The surface this minibinder covered on BioD, the ATP-dependent dethiobiotin synthetase of Methylococcus sp., ran from an arginine-bearing helix, across a nonpolar patch and a serine-rich loop, to a strand with an exposed isoleucine.

Target sequence: MSRAGFFVTGTDTGIGKTHVSVSLIRLLRTRGLRVVGMKPVASGAERIGENWQNEDALALMAASSLSLPYDWVNPYVFEAPLSPHLSAARAGQQVELSYLITAYQRLAAFADCLIVEGAGGWRVPLNPAEDIADLALRLELPVILVVGMRLGCINHACLTQAAMQAKGVRNAGWVANHLESDLACREEVLATLSDKLGEPPLGELEFVDDFSHGESTRNNVWRVGEILRRLGSLG

Starting binder, 80 residues: SLEDLIEEVEDLQDDAFDAKYRAVRESHRIQKRLSDSDEDPEAAIAREQARNAAENDAYNAIIDRLQAIKEELEALLAAQ

Structure prediction before any mutation:
């Protein structure tokens, strides 16, 4: 793989991987890059005609530099909001990593940078033999860990990073995504995470309330220079 | 000032990103309604998908043009 990009994983489902991915795409676009988002596998979707559409995939498409076909962005989409391997089985399908590699390469031909969003956490099964971690390794992308800021996040972040290290993927860094406006001991939690994960976050995203549309995005903090350096690190 | 103009361009970019996101969400709602309400909706869904793709291309052109303007303003600022 010769294209630049990041694989975005998280400490759990529902901790804001899509919000972080969209924010990162917008950031990179405002630095002059053509950026495309990809959701390789999605569980939970609404039926549109004879096909299915997943909200995470739509959000990534809306942020992306180009209008590309839905099934290029989201090759596996399943109705049931279950672990991907179970959702696939219910649909009479099995996720094939080789097909996802080909789909990734197709998108990469159109972009300076690909942002590839995982499903659930790090060790989410995709098929009987392979999980999200295997996909990230096969794509050869540096991995960003999204930490949803809530009680218990330190434990989950440390466990996830240890599993990433054991897998041998390149660690691109981590992003703090605030899930509420008033987390107790916020600064102390960030300091602890920075210590345990070995660096400050690449970004800190404030809680977004639809009632305050647009304002919280101005409070997001990104280490842009570091992100750009790590984006170019393919060795 | 050049800094003020750059900030205005950044605000316009944010507006365009938000408008594009809303357009994609609205198109999805339209497609869902077509899928739920009619027998054999595939042609109508395809037309809406094409319409939204063209709309999204227009938003991308705006975002890209604003980025080019921002880069010109940044170059002028650096030359001061």
């Amino acid at each position: 793989m010769s294209r630049a990009g990041f694989f975005v994983t998280g400490t759990d489902t529902g901790i804001g991987k899509t919000h972080v991915s969209v924010s990162l795409i917008r950031l990179l676009r405002t630095r002059g890059l053509r950026v495309v988002g990809m959701k390789p596998v999605a569980s939970g979707a609404e039926r549109i005609g004879e096909n299915w559409q997943n909200e995470d995939a739509l959000a990534l498409m809306a942020a992306s530099s180009l209008s590309l076909p839905y099934d290029w962005v989201n090759p596996y989409v399943f109705e049931a909001p279950l672990s991907p391997h179970l959702s696939a089985a219910r649909a009479g399908q099995q996720v094939e990593l080789s097909y996802l590699i080909t789909a990734y390469q197709r998108l990469a031909a159109f972009a300076d940078c690909l942002i590839v969003e995982g499903a659930g956490g790090w060790r989410v099964p995709l098929n009987p033999a392979e999980d999200i971690a295997d996909l990230a390794l096969r794509l050869e992308l540096p991995v960003i860990l999204v930490v949803g800021m809530r009680l218990g996040c330190i434990n989950h972040a440390c466990l996830t990073q240890a599993a990433m290290q054991a897998k041998g993927v390149r660690n691109a860094g981590w992003v703090a995504n605030h899930l509420e406006s008033d987390l107790a001991c916020r600064e102390e939690v960030l300091a602890t995470l920075s210590d345990k994960l070995g660096e400050p976050p690449l970004g800190e995203l404030e809680f977004v309330d639809d009632f305050s549309h647009g304002e919280s995005t101005r409070n997001n903090v990104w280490r842009v220079g570091e992100i750009l350096r790590r984006l170019g690190s393919l060795g | 000032s050049l800094e003020d103009l750059i900030e205005e361009v950044e605000d316009l970019q944010d507006d365009a990103f938000d408008a594009k996101y809303r357009a994609v969400r609205e198109s999805h709602r339209i497609q869902k309604r077509l899928s739920d309400s009619d027998e054999d909706p595939e042609a109508a869904i395809a037309r809406e998908q094409a319409r939204n793709a063209a709309e999204n291309d227009a938003y991308n052109a705006i975002i890209d043009r604003l980025q080019a303007i921002k880069e010109e303003l940044e170059a002028l600022l650096a030359a001061q």

The binder's first helix reached from target Arg218 past Arg26 and Ala62 to Ile48, and its second ran back past target Ser67 and Arg29. All structures and outcomes here were computed rather than measured, by comparing predicted interfaces. Each variant was made from the parent sequence, meaning the best design up to that point.

The first mutation, p.Glu71Ile, replaced a second-helix glutamate that grazed target Gly32. The variant scored far below the parent sequence. Isoleucine found no lasting partner, and binder Gln67 lost its contact with Gly32, so a branched, nonpolar side chain may have unsettled this edge of the interface.

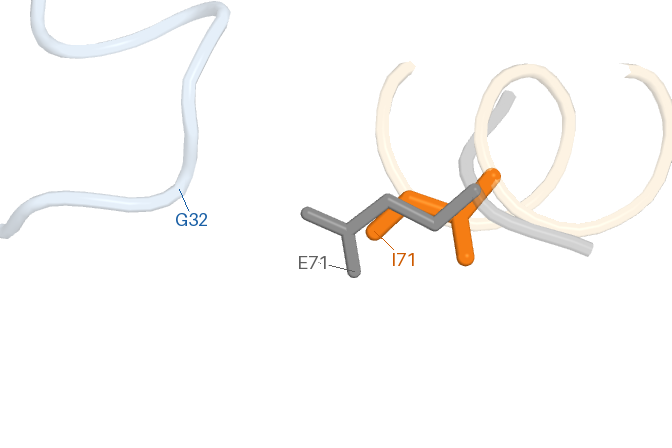
The p.Glu71Ile site near target Gly32, with the old side chain in gray, the new one in orange and the target in blue. These views use one predicted model apiece and draw its polar contacts as dashes; some don't hold up in repeat predictions, and the text doesn't count them.

Next, p.Glu26Arg changed a first-helix residue with no stable target contact, while p.Ala53Val and p.Asn56Thr changed second-helix residues that brushed target Ser67. The combination was predicted to be tolerated, with no real gain, and was not kept. Thr56 hydrogen-bonded to Ser67, but binder Asp11 lost its salt bridge to target Arg218, and the effects may have cancelled.

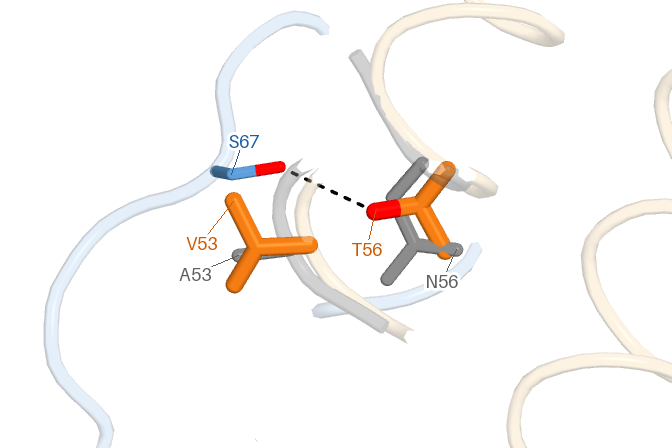
Mutations p.Asn56Thr and p.Ala53Val beside target Ser67.

Late in the second helix, p.Glu74Gln removed the charge from a residue that had no consistent contact with BioD. This was predicted to be advantageous, and the variant became the parent sequence. Glutamine did not engage the target either, so the contacts do not explain the gain.

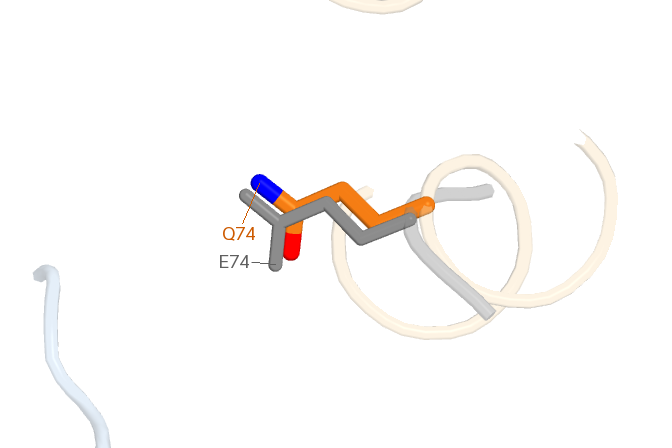
The p.Glu74Gln site, with no target residue near enough to draw.

With p.Asn56Arg, a long, positive side chain replaced the binder asparagine at the fringe of target Ser67. The result was expected to be a much weaker binder and was dropped. The variant could not be placed reliably on the target, which left no structural explanation.

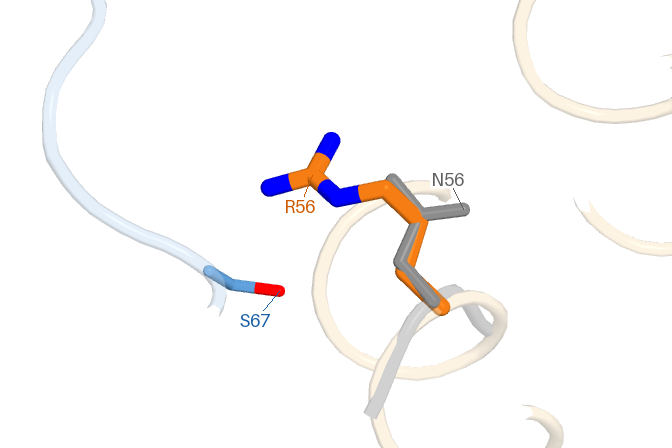
The p.Asn56Arg variant laid onto the parent's pose, near target Ser67.

The mutations p.Phe17Gln, p.Tyr21Met and p.His28Leu came together in the first helix. Phe17 had rested against target Arg26 and Arg29, and Tyr21 against target Ala59. His28 had hydrogen-bonded to target Glu46 and Gln53 while touching Ile48 and Leu58.

This variant fell far below the parent sequence. Gln17 hydrogen-bonded to target Arg29 and the Ala62 backbone, and Met21 met target Ala62 and Ala63, but Leu28 retained only Leu58. Salt bridges from binder Asp14 to target Arg218 and from binder Asp64 to Arg29 also disappeared. Losing these and the histidine's hydrogen bonds plausibly hurt, though no single mutation could be blamed.

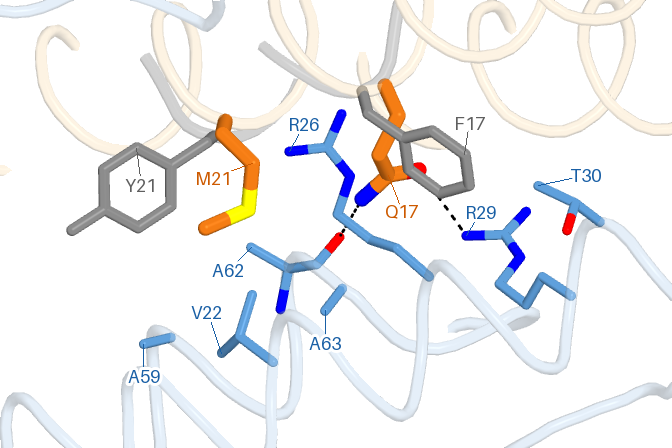
Mutations p.Phe17Gln and p.Tyr21Met among target Arg26, Arg29, Ala59, Ala62 and Ala63.

In the same helix, p.Asp18Gln neutralized an aspartate that formed a salt bridge with target Arg26. The variant scored level with the parent sequence, which stayed in place. Glutamine skimmed target Gly214, Glu215 and Ser216, and binder Tyr21 gained a contact with target His213, perhaps offsetting the lost charge pair.

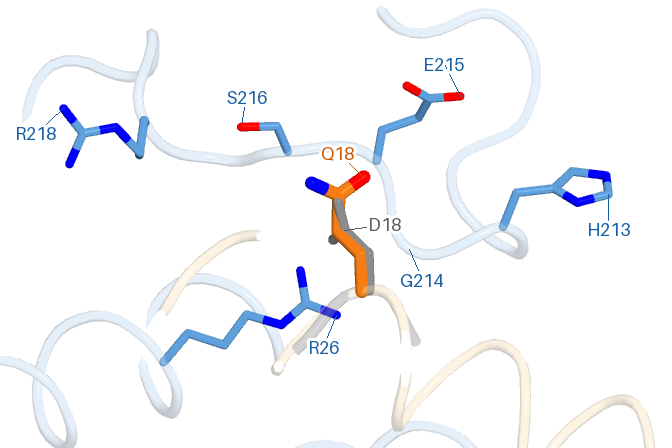
The p.Asp18Gln site with target Arg26, His213, Gly214, Glu215 and Ser216.

Another variant combined p.Asp15Ala, p.Gln31Arg and p.Asn56Leu. In the first helix, Asp15 had paired with target Arg218 and Gln31 had leaned on target Ile48, while Asn56 lay loosely by target Ser67. The set was predicted to be very damaging. Ala15 lost hold of the target, and Leu56 stayed peripheral. Arg31 kept Ile48 and hydrogen-bonded to target Gln53, but binder His28 lost its own bond to Gln53, and binder Lys32 its salt bridge to target Glu46. The missing charge pairs may have outweighed the new bond.

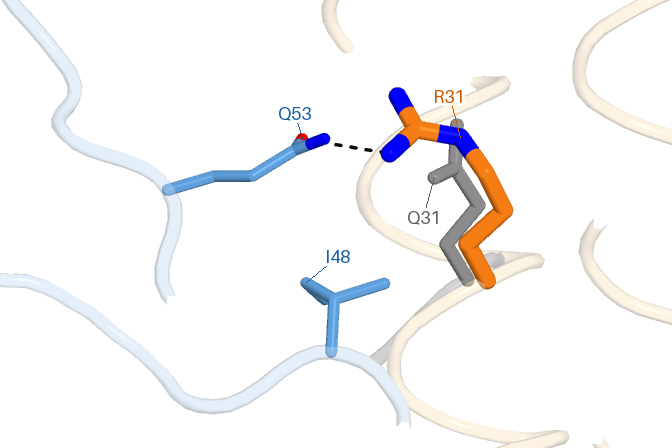
Mutation p.Gln31Arg next to target Ile48 and Gln53.

The mutation p.Gln67Glu altered a second-helix glutamine that hydrogen-bonded to the backbone of target Thr30 and nestled against Thr30 and Gly32. A weaker binder was expected from this change. Glutamate still touched Thr30 but made no hydrogen bond, probably because a carboxylate, unlike an amide, cannot donate one to a backbone carbonyl. The salt bridge from binder Lys32 to target Glu46 went too.

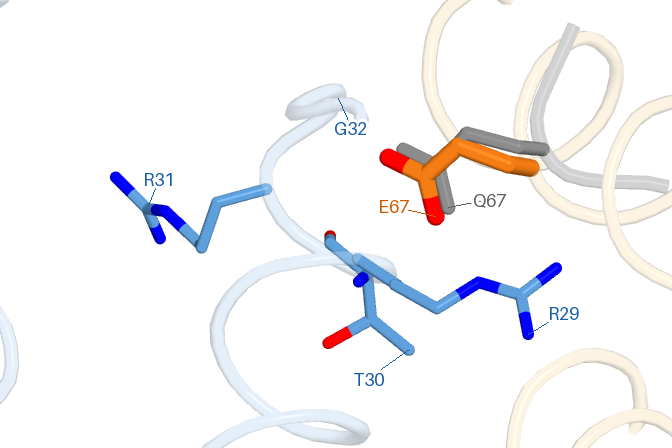
The p.Gln67Glu site with target Arg29, Thr30, Arg31 and Gly32.

A similar amide-to-acid swap, p.Asn60Asp, affected a second-helix residue that hydrogen-bonded to target Arg29 and the backbone of target Ser65. It scored above the parent sequence and was carried forward. Aspartate gave up Ser65 and formed a salt bridge with Arg29. Matching that arginine's charge apparently counted for more than the losses, which included the hydrogen bond from binder His28 to target Glu46.

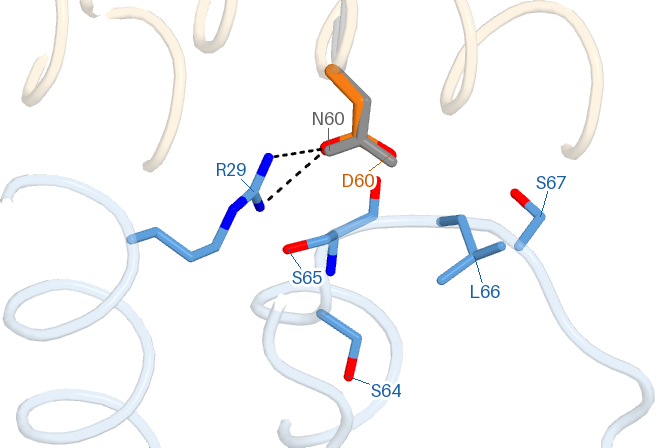
Mutation p.Asn60Asp with target Arg29 and the loop from Ser64 to Ser67.

Back in the first helix came p.Asp15Gly, p.Phe17Met and p.Val24Ile. Asp15 had bridged to target Arg218, Phe17 had covered target Arg26 and Arg29, and Val24 had sat on target Ala62. Together they were predicted to be strongly damaging. Met17 and Ile24 kept those partners, whereas Gly15 had none. The lost salt bridge and glycine's tendency to loosen helices are plausible causes, although the other mutations may have contributed.

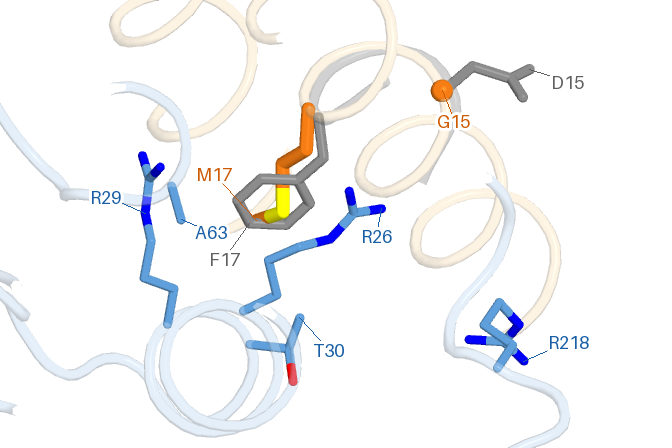
Mutations p.Phe17Met and p.Asp15Gly with target Arg26, Arg29 and Arg218.

Also on that helix, p.Asp11Gln, p.Asp15Glu and p.Gln31Phe were tried together. In the parent sequence, Asp11 only grazed target Arg218, Asp15 formed a salt bridge with it, and Gln31 lay against target Ile48. The variant was expected to bind much more weakly. Gln11 hydrogen-bonded to Arg218, but Glu15 made no lasting contact despite keeping its charge, suggesting that side-chain length mattered. Phe31 stayed on Ile48, while binder Glu42 lost its packing against target Gly49 and Glu50. Either region could account for the drop.

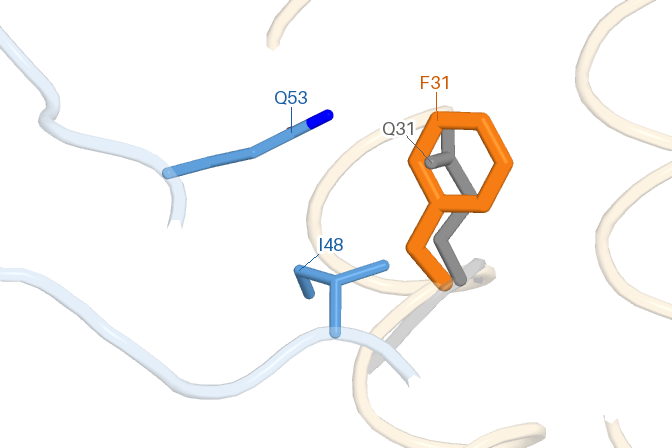
Mutation p.Gln31Phe beside target Ile48 and Gln53.

The next variant joined p.Tyr21Ala, which removed the ring resting on target Ala59, with p.Ala53Val and p.Asn56Arg, both at the margin of target Ser67. It scored above the parent sequence, and all three mutations were kept. The new contacts were faint: Ala21 with target Arg26 and Ala62, Val53 with Ser67, and Arg56 with target Met61 and Ser67. Binder Arg25 even lost a salt bridge to target Glu55, so the contacts offer no clear reason. Since p.Asn56Arg alone had fared badly in an earlier parent, its effect seemingly depended on the surrounding sequence.

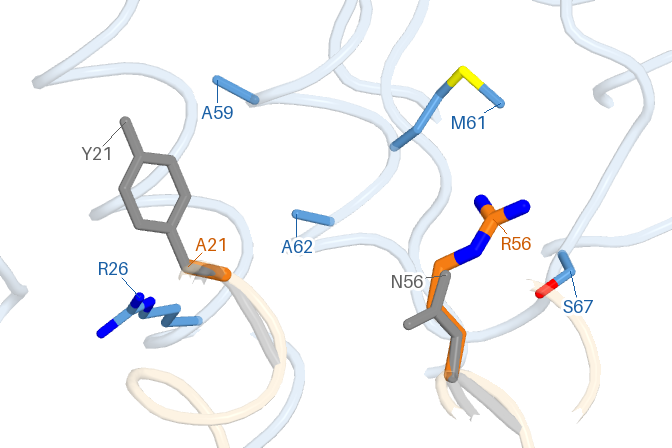
Mutations p.Tyr21Ala and p.Asn56Arg with target Arg26, Ala59, Met61, Ala62 and Ser67.

In the second helix, p.Gln49Met replaced a glutamine lightly touching target Ile48 and Gln53. The prediction was for a far weaker binder. No dependable placement on the target emerged, so the cause remained unclear.

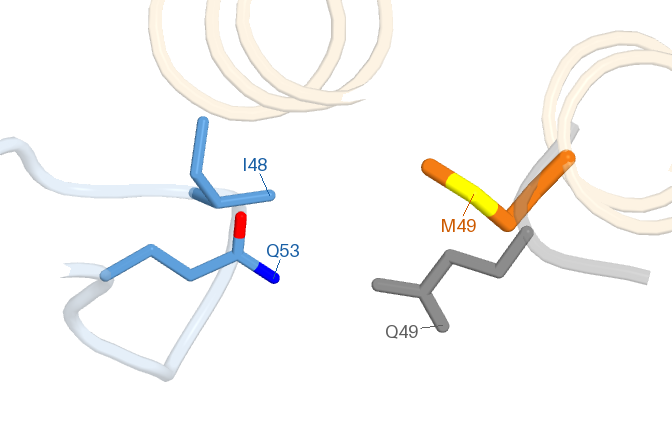
The p.Gln49Met variant laid onto the parent's pose, near target Ile48 and Gln53.

The mutation p.Lys32Arg exchanged a first-helix lysine that lay against target Glu46 and Ile48 and formed a salt bridge with the former. It was predicted to be tolerated but no better, and lysine stayed. Arginine touched both residues without the salt bridge, and binder His28 lost its bond to target Gln53. Preserved packing may have been enough here.

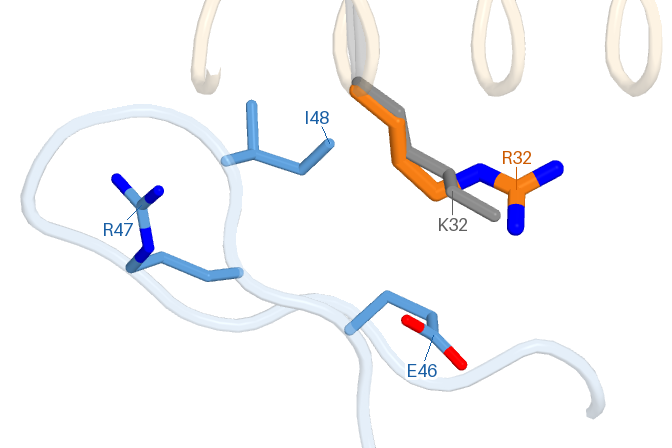
Mutation p.Lys32Arg alongside target Glu46, Arg47 and Ile48.

One position earlier, p.Gln31Met put a nonpolar side chain in place of the glutamine on target Ile48. This variant scored below the parent sequence. Methionine kept that contact, but binder Glu42 no longer packed against target Glu50. As arginine and phenylalanine had also reached Ile48, touching it was apparently not all that mattered at this position.

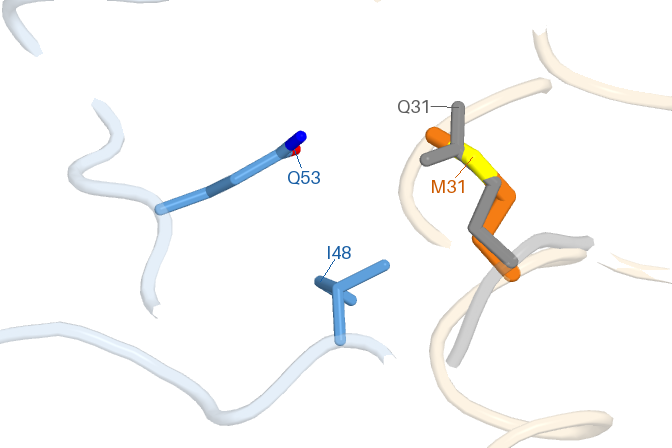
Mutation p.Gln31Met near target Ile48 and Gln53.

The best design overall carried p.Tyr21Ala, p.Ala53Val, p.Asn56Arg, p.Asn60Asp and p.Glu74Gln. It scored far above the starting binder, with a confidently predicted interface.

Final sequence: SLEDLIEEVEDLQDDAFDAKARAVRESHRIQKRLSDSDEDPEAAIAREQARNVAERDAYDAIIDRLQAIKEELQALLAAQ

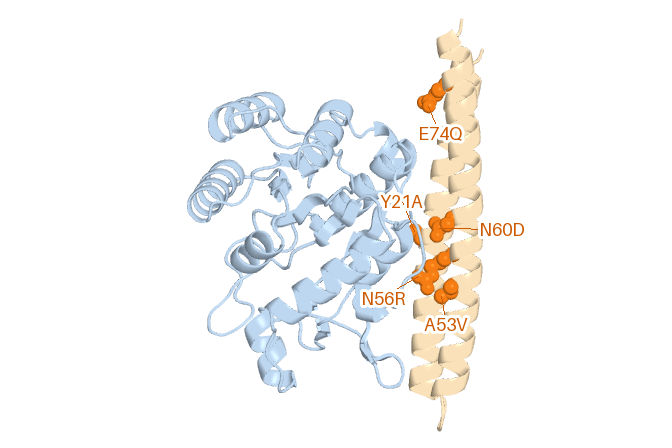
The final complex, with the target in pale blue, the binder in pale orange and side chains that differ from the start as orange spheres.

For this target, the predictions favor acidic side chains facing its arginines: binder Asp60 and Asp64 at Arg29, and binder Asp11, Asp14 and Asp15 at Arg218. Asp60 has the cleanest support. Every variant that replaced Asp15 did much worse, though always with other mutations, while the charge on binder Asp18 was dispensable. Nonpolar contact came from binder Phe17 on target Arg26 and Arg29, binder Val24 on target Leu58 and Ala62, and binder His28, Gln31, Lys32 and Ile45 around target Ile48.

The predictions also favor a hydrogen-bond donor at binder position 67 for the target's Thr30 backbone, glutamine at 31, and either lysine or arginine at 32. They argue against an acid at 67, methionine at 31 or 49, and isoleucine at 71. Binder Ala21, Val53 and Arg56 are supported only as a set.